Student: Which surface of the target does the binder cover?

Tutor: The target is the protein component of ribonuclease P from Taylorella. The binder, an antibody Fv, lies across helices, strands and loops where arginines and lysines are interspersed with nonpolar side chains. Every structure and binding outcome here is computed, not measured.

Student: These are the starting sequences.

Target: MLSNEESSFSKRVRLLNPSEFDQVFKKRMIKRGVFLTLHYSKNDFDYPRLGLVIAKKFFKKAVQRNAIKRILREEFRVRKLQLSSNDYVFRAHKALPPMTLTELKRITKTDVLDLFNRIERNDK

Binder: VH: QVQLQESGAELMKPGASVKLSCKTSGYTSKLPIVEWLKQRPGHGLEWVGEITLYFSLAKYNEKFKGRATFTADTSSNMAYMQLSSLTTEDSAIYYCAREPEDYPGIFAYWGQGTSVTVSS VL: DIVMTQSPSSLSVSAGEKVTLSCKSSQSLFDEELGENFLAWYQQKPGQAPKLLIYGASDRASGVPDRFTGSGSGTDFTLTISSVQAEDLAVYYCQNYYTDPFTFGAGTKLELK

Predicted structure:
């Protein structure tokens, strides 16, 4: 029971198909960070959902893309009870200069925290 | 309110280097980005590049790479642009600018401009 | 680099007249995913920094009078001033902000008779 509810809740909070992403992008509501753009759009649910677009053209190595995605999912997870019922898509908008994975994680976490803070101020 | 204040006019000789400053304030983001632009009389505007102050993370228009260097002092909200190996073609007004927090690539907030004159 | 071409280079009109300024880009500035054009217009009065007028090809920036209208899409854009005022004496620039580097047109100088 708890395992099924946890899995179902996880699937409920994800954008999965291209049309869901397109609907968010077409709303033109964004906050631009250092290398991440947060797109958002009101949804018809009473909970927030998350989509990620971390293109290979900006981050060639899978370990980089996975590290970025992991941080984005975690920061969404810990904030989702406070987030409005929007669909949120994080999209990388540029590459970063060569750096260690530790530095990449730090920049990513700082960028996403600032983006969520700006969304929260707007929702007041 | 977002404000940008630039350093004063500079009179330089060819071959020298100059360092311009831009103080920013009024941002809600903890990761402000300062844009640099060049305007020569009769030549319009050119984007030089940008720096994210918190990380000192710079991105340059390739045309200026190697001659322009961006630095920052996050504790004082200062951005700097150094131009090296100056020529008379570097005589221009240099602006710092800021994007609004909701739209990339548009320059909604501008400093007053710094005049740089390079003459032999 | 995306080349921005403005015409005319200068224009002389009487107060109250309608003015149309042209801006053309060497590549489309329309993003199909976002459904918007990444084109801005700026006004620069003598001795002043540029001022943002229009973004997204047609959206007025805060405090910009209704007489300023941006239009167009893709590669062809227009700024219209429906009834020119004395304070509209300036150079007008269009800007690509779709791709790096961000690039500007050479400007259109508006003069009043």
């Amino acid at each position: 029971m708890l395992s099924n509810e946890e899995s179902s809740f996880s699937k409920r909070v994800r954008l999965l198909n291209p049309s869901e992403f397109d609907q968010v992008f077409k709303k033109r509501m964004i906050k631009r960070g250092v290398f991440l753009t947060l797109h958002y759009s009101k949804n018809d649910f009473d909970y927030p959902r998350l989509g990620l677009v971390i293109a290979k053209k900006f981050f060639k190595k899978a370990v980089q893309r996975n590290a970025i995605k992991r941080i984005l999912r975690e920061e969404f997870r810990v904030r989702k009870l406070q987030l409005s019922s929007n669909d949120y898509v994080f999209r990388a908008h540029k590459a970063l200069p060569p750096m260690t994975l530790t530095e990449l994680k730090r920049i990513t976490k700082t960028d996403v925290l600032d983006l969520f803070n700006r969304i929260e101020r707007n929702d007041k | 309110q977002v404000q940008l204040q630039e350093s004063g006019a500079e009179l330089m000789k060819p071959g020298a280097s100059v360092k311009l400053s831009c103080k920013t304030s009024g941002y809600t983001s903890k990761l402000p980005i300062v844009e640099w632009l060049k305007q020569r009389p009769g030549h319009g505007l050119e984007w030089v590049g940008e720096i994210t102050l918190y990380f000192s993370l710079a991105k340059y228009n390739e045309k200026f790479k190697g001659r322009a260097t961006f630095t920052a002092d996050t504790s004082s909200n200062m951005a700097y642009m150094q131009l090296s190996s100056l020529t008379t073609e570097d005589s221009a007004i240099y602006y710092c600018a800021r994007e609004p927090e909701d739209y990339p690539g548009i320059f909604a907030y501008w400093g007053q401009g710094t005049s740089v004159t390079v003459s032999s | 680099d995306i080349v921005m071409t403005q015409s005319p280079s200068s224009l002389s009109v009487s107060a109250g007249e309608k003015v149309t300024l042209s801006c053309k880009s060497s590549q489309s500035l329309f993003d199909e995913e976002l459904g918007e054009n990444f084109l801005a217009w700026y006004q620069q009065k003598p001795g002043q920094a540029p001022k943002l007028l229009i973004y997204g090809a047609s959206d007025r920036a805060s405090g910009v009078p209704d007489r300023f209208t941006g239009s167009g899409s893709g590669t062809d854009f227009t700024l219209t001033i429906s009834s020119v005022q004395a304070e509209d004496l300036a150079v007008y620039y269009c800007q690509n902000y779709y791709t790096d580097p961000f690039t500007f047109g050479a400007g259109t100088k508006l003069e009043l008779k």

Numbering runs sequentially along each chain, with no antibody scheme, and each trial modifies the best design so far, the incumbent. The first changes heavy leucine 57 to tryptophan. The leucine rests on target Pro97. Is the change affinity-enhancing, affinity-reducing or neutral?

Tutor: It is predicted to reduce affinity, so leucine stays. Tryptophan reaches target Val34 and Leu96 as well as Pro97. Those contacts don't explain the loss, but they show that touching more residues need not help.

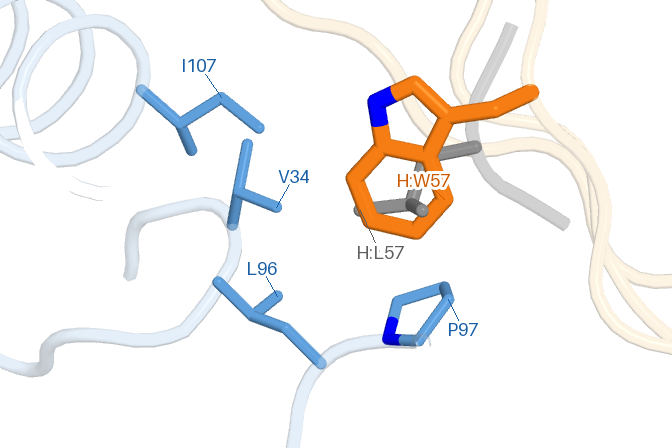
Heavy leucine 57 to tryptophan, with the old side chain gray, the new one orange, and target Val34, Leu96, Pro97 and Ile107 blue. Dashes in these pictures mark polar contacts in a single prediction; a bond that most other predictions lack is treated as absent in the text.

Student: Next come heavy serine 29 to glutamate and heavy proline 104 to isoleucine. The serine hydrogen-bonds to target Asp114 and leans on Arg118; the proline meets target Arg32. Would the pair raise or lower binding?

Tutor: Lower it sharply, by prediction, so both are dropped. No reliable bound arrangement emerges, and neither change can be blamed alone.

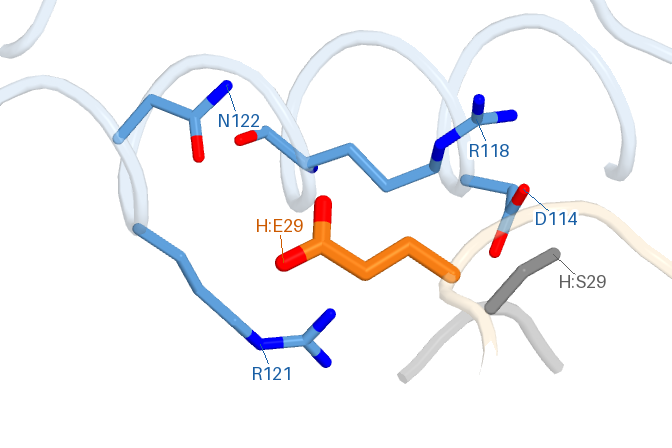
Heavy serine 29 to glutamate, with target Asp114, Arg118 and Arg121.

Student: Heavy Leu31 sits against target Val34, Thr110 and Asp114. Does changing heavy leucine 31 to isoleucine make binding poorer?

Tutor: No, modelled binding is comparable, and the incumbent stands. Isoleucine meets the same three residues, probably because it is equally large and nonpolar.

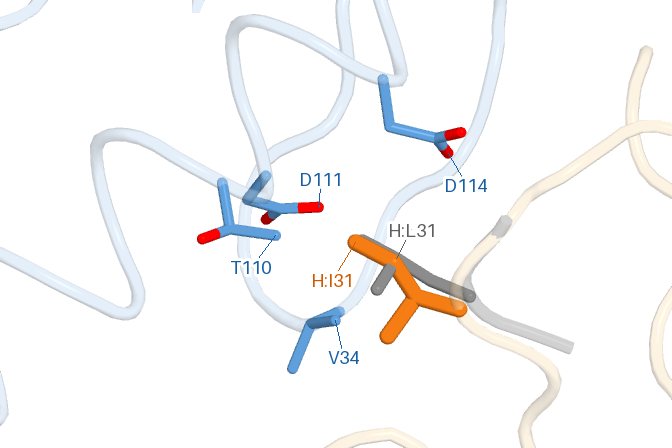
Heavy leucine 31 to isoleucine, with target Val34, Thr110 and Asp114.

Student: At that same patch, does heavy leucine 31 to phenylalanine reduce the hold on the target?

Tutor: Yes, the predicted hold is greatly reduced, so leucine remains. The complex is too uncertain to read contacts from. Since isoleucine is tolerated, the aromatic ring may simply be too bulky.

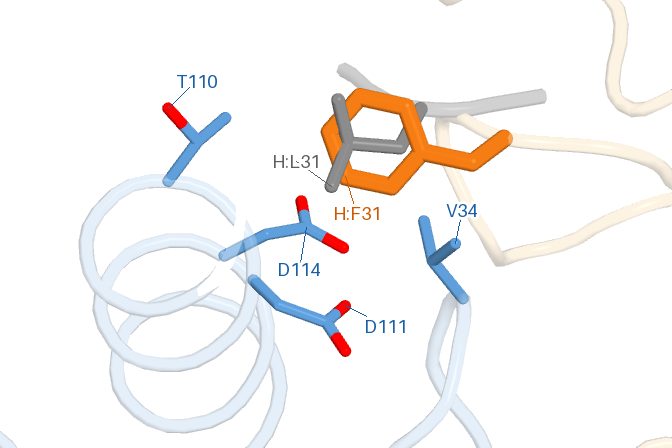
Heavy leucine 31 to phenylalanine, with target Val34, Thr110 and Asp114.

Student: Heavy Thr52 contacts target Val34. Where does heavy threonine 52 to valine land relative to the incumbent?

Tutor: Above it in the predictions, making this the new incumbent. Valine still contacts Val34. It has nearly threonine's shape, with a methyl replacing the hydroxyl, which likely suits a nonpolar neighbor better.

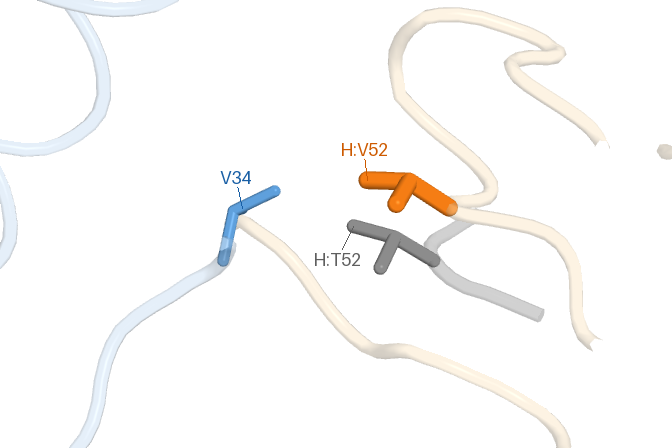
Heavy threonine 52 to valine, beside target Val34.

Student: Now take light aspartate 31 to glutamate with light leucine 34 to glutamate. The aspartate forms a salt bridge with target Arg91, and the leucine lies against target Phe25 and Arg91. Does this variant bind less or more avidly?

Tutor: Far less avidly, as computed, and it is set aside. Light Glu31 pairs with target Lys57, and light Glu34 with target Arg32 and Arg91. However, the leucine's contact with Phe25 disappears, as does the bridge from light Glu36 to target Arg28. The new charge pairs apparently cannot repay those losses, though the two changes aren't tested separately.

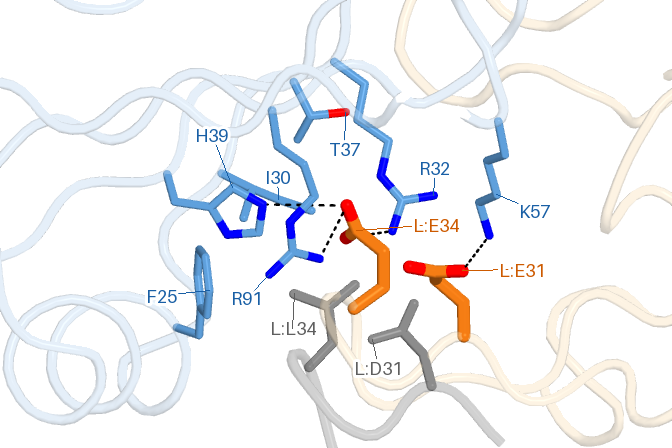
Light aspartate 31 and leucine 34 each to glutamate, with target Phe25, Arg32, Lys57 and Arg91.

Student: Heavy Pro100 only grazes target Arg32. How would you categorise heavy proline 100 to valine?

Tutor: As strongly affinity-reducing in the predictions, so proline is retained. Valine makes no consistent target contact. Losing so faint a touch hardly explains the drop; perhaps proline's rigid ring shapes the third heavy-chain binding loop, CDR-H3.

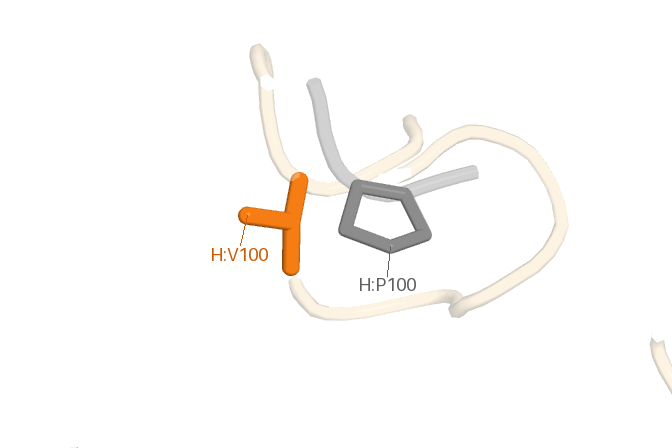
Heavy proline 100 to valine, with no target residue near enough to draw.

Student: Heavy Val52 rests on target Val34. Would heavy valine 52 to leucine be expected to raise or lower binding?

Tutor: It is expected to lower it greatly, and valine stays. No dependable placement of the binder results. Threonine and valine are both small and branch next to the backbone, so leucine may be too long or differently shaped for this spot.

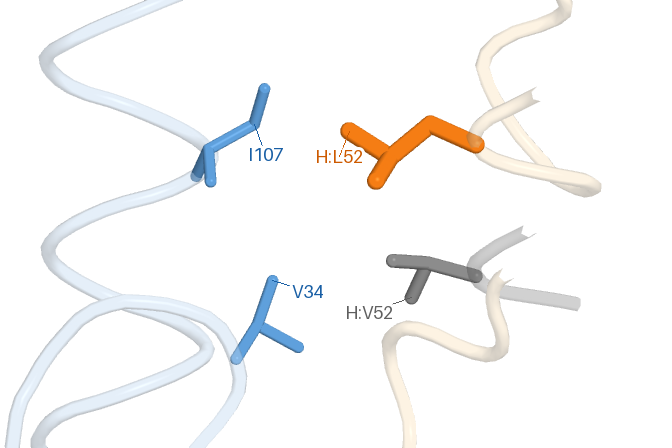
Heavy valine 52 to leucine, with target Val34 and Ile107.

Student: Light Tyr55, in the framework, just brushes target Arg28. Is binding poorer with light tyrosine 55 to histidine?

Tutor: No, predicted binding is similar, and tyrosine is kept. Histidine has no persistent contact with the target, suggesting that the original touch matters little.

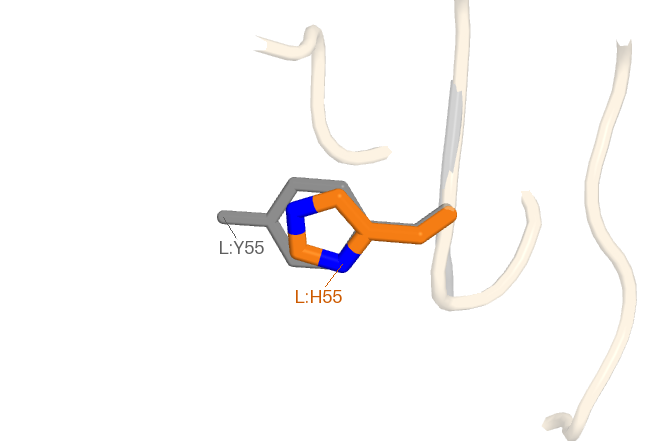
Light tyrosine 55 to histidine, with the old binder overlaid on the new pose and no target residue near enough to draw.

Student: Heavy Tyr54 leans on target Thr110. Does heavy tyrosine 54 to lysine loosen the hold?

Tutor: No, the modelled hold is about the same, so the incumbent continues. Lysine also lies against Thr110, its hydrocarbon stretch plausibly standing in for the ring.

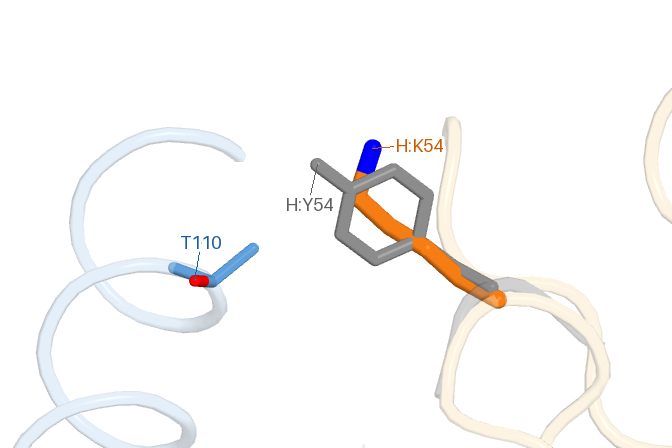
Heavy tyrosine 54 to lysine, beside target Thr110.

Student: Light Glu33 makes a salt bridge with target Arg91. Where does light glutamate 33 to leucine land?

Tutor: Above the incumbent in computed binding, so it is carried forward alongside heavy Val52. Leucine gives up the bridge and settles against target Phe25. Covering that aromatic ring is probably worth more than a charge pair that competes with water.

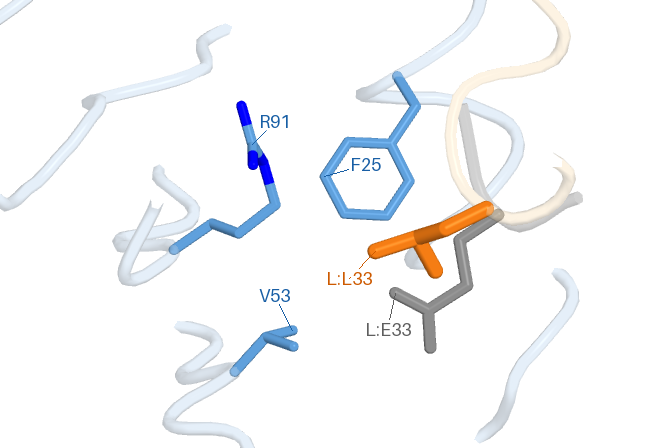
Light glutamate 33 to leucine, with target Phe25, Val53 and Arg91.

Student: Consider heavy aspartate 102 to asparagine with light aspartate 100 to glutamate. In the incumbent, the heavy aspartate skims target Ile30, while the light one has no stable target contact. Is binding less or more avid?

Tutor: More avid, by prediction, and both join the incumbent. Heavy Asn102 now sits against target Ile30, as does heavy Tyr103, while light Glu100 lightly touches target Lys94. Removing a charge may let CDR-H3 settle onto nonpolar Ile30, and the longer glutamate may reach toward the lysine, but neither earns the credit alone.

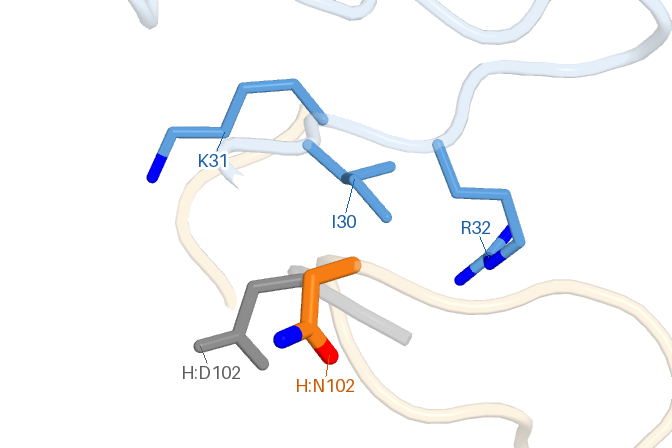
Heavy aspartate 102 to asparagine, with target Ile30, Lys31 and Arg32.

Student: Heavy Pro104 now contacts target Arg32 and His93. Is heavy proline 104 to asparagine affinity-enhancing, affinity-reducing or neutral?

Tutor: Neutral, as modelled, so proline stays. Asparagine keeps both contacts. Heavy Glu101 gains a salt bridge with target Lys31, and heavy Tyr103 gains a backbone hydrogen bond to target Arg32, while heavy Glu99 loses one. These shifts may roughly cancel.

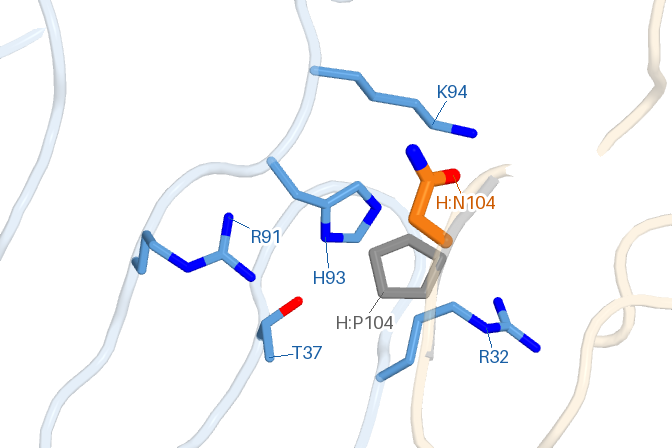
Heavy proline 104 to asparagine, with target Arg32, Arg91 and His93.

Student: What about heavy serine 29 to glycine with light leucine 33 to isoleucine? The serine hydrogen-bonds to target Asp114 and contacts Arg118; the leucine rests on target Phe25 and Arg91. Would binding rise or fall?

Tutor: Neither; it is predicted to stay about level, and the pair is not adopted. Glycine only grazes target Asp114, Arg118 and Arg121, and heavy Thr28 loses its backbone hydrogen bond to Arg121. Isoleucine covers target Phe25 and Val53. Both changes could be harmless, or one could offset the other.

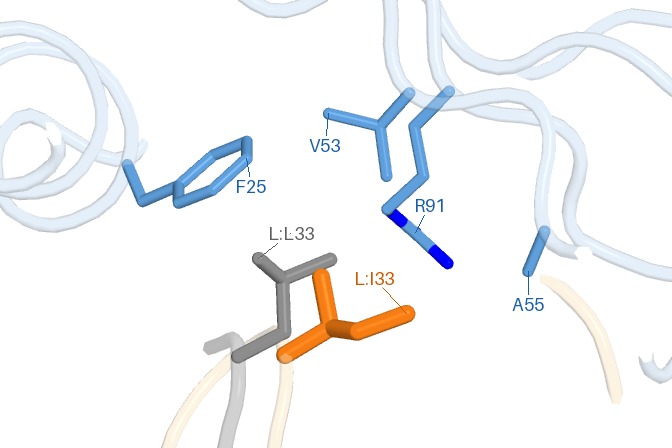
Light leucine 33 to isoleucine, with target Phe25, Val53 and Arg91.

Student: Which design is best overall?

Tutor: The one carrying heavy threonine 52 to valine, heavy aspartate 102 to asparagine, light glutamate 33 to leucine and light aspartate 100 to glutamate. It is predicted to bind far better than the start, with a confidently modelled interface.

Its sequence is: VH: QVQLQESGAELMKPGASVKLSCKTSGYTSKLPIVEWLKQRPGHGLEWVGEIVLYFSLAKYNEKFKGRATFTADTSSNMAYMQLSSLTTEDSAIYYCAREPENYPGIFAYWGQGTSVTVSS VL: DIVMTQSPSSLSVSAGEKVTLSCKSSQSLFDELLGENFLAWYQQKPGQAPKLLIYGASDRASGVPDRFTGSGSGTDFTLTISSVQAEDLAVYYCQNYYTEPFTFGAGTKLELK

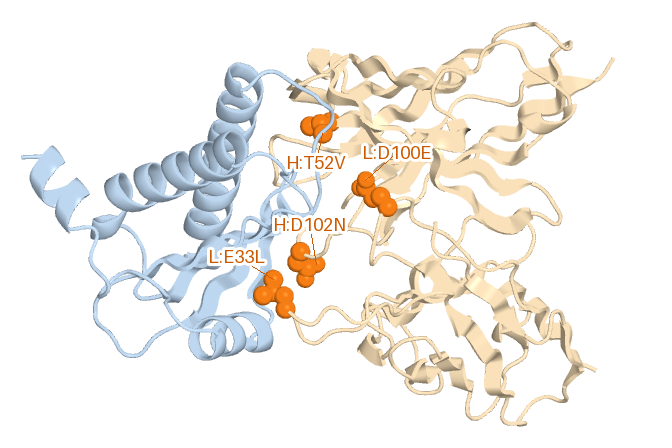
The whole final complex, with the target pale blue, the binder pale orange and the side chains that differ from the start as orange spheres.

Student: So what does this target want from a binder?

Tutor: Despite its many positive charges, the predictions favor well-sized nonpolar side chains at its nonpolar patches. Around target Val34, that means valine at heavy 52 and leucine or isoleucine at heavy 31. Over target Phe25, it means leucines at light 33 and 34. Against target Pro97, heavy 57 does better with leucine than tryptophan. In CDR-H3, they favor keeping heavy Pro100 and placing neutral Asn102 by target Ile30, the latter tested only together with light Glu100.

Polar contacts surround these patches. Light Glu36 and Asp59 pair with target Arg28, heavy Glu50 with target Lys94, and heavy Glu99 with target Arg32, although no trial changes those binder residues. Heavy 54, heavy 104 and light 55 each tolerate a polar replacement without predicted gain.

The predictions argue against extra bulk at heavy 31, 52 and 57, and against assuming that more acidic residues must help: both paired changes that add negative charge fare far worse.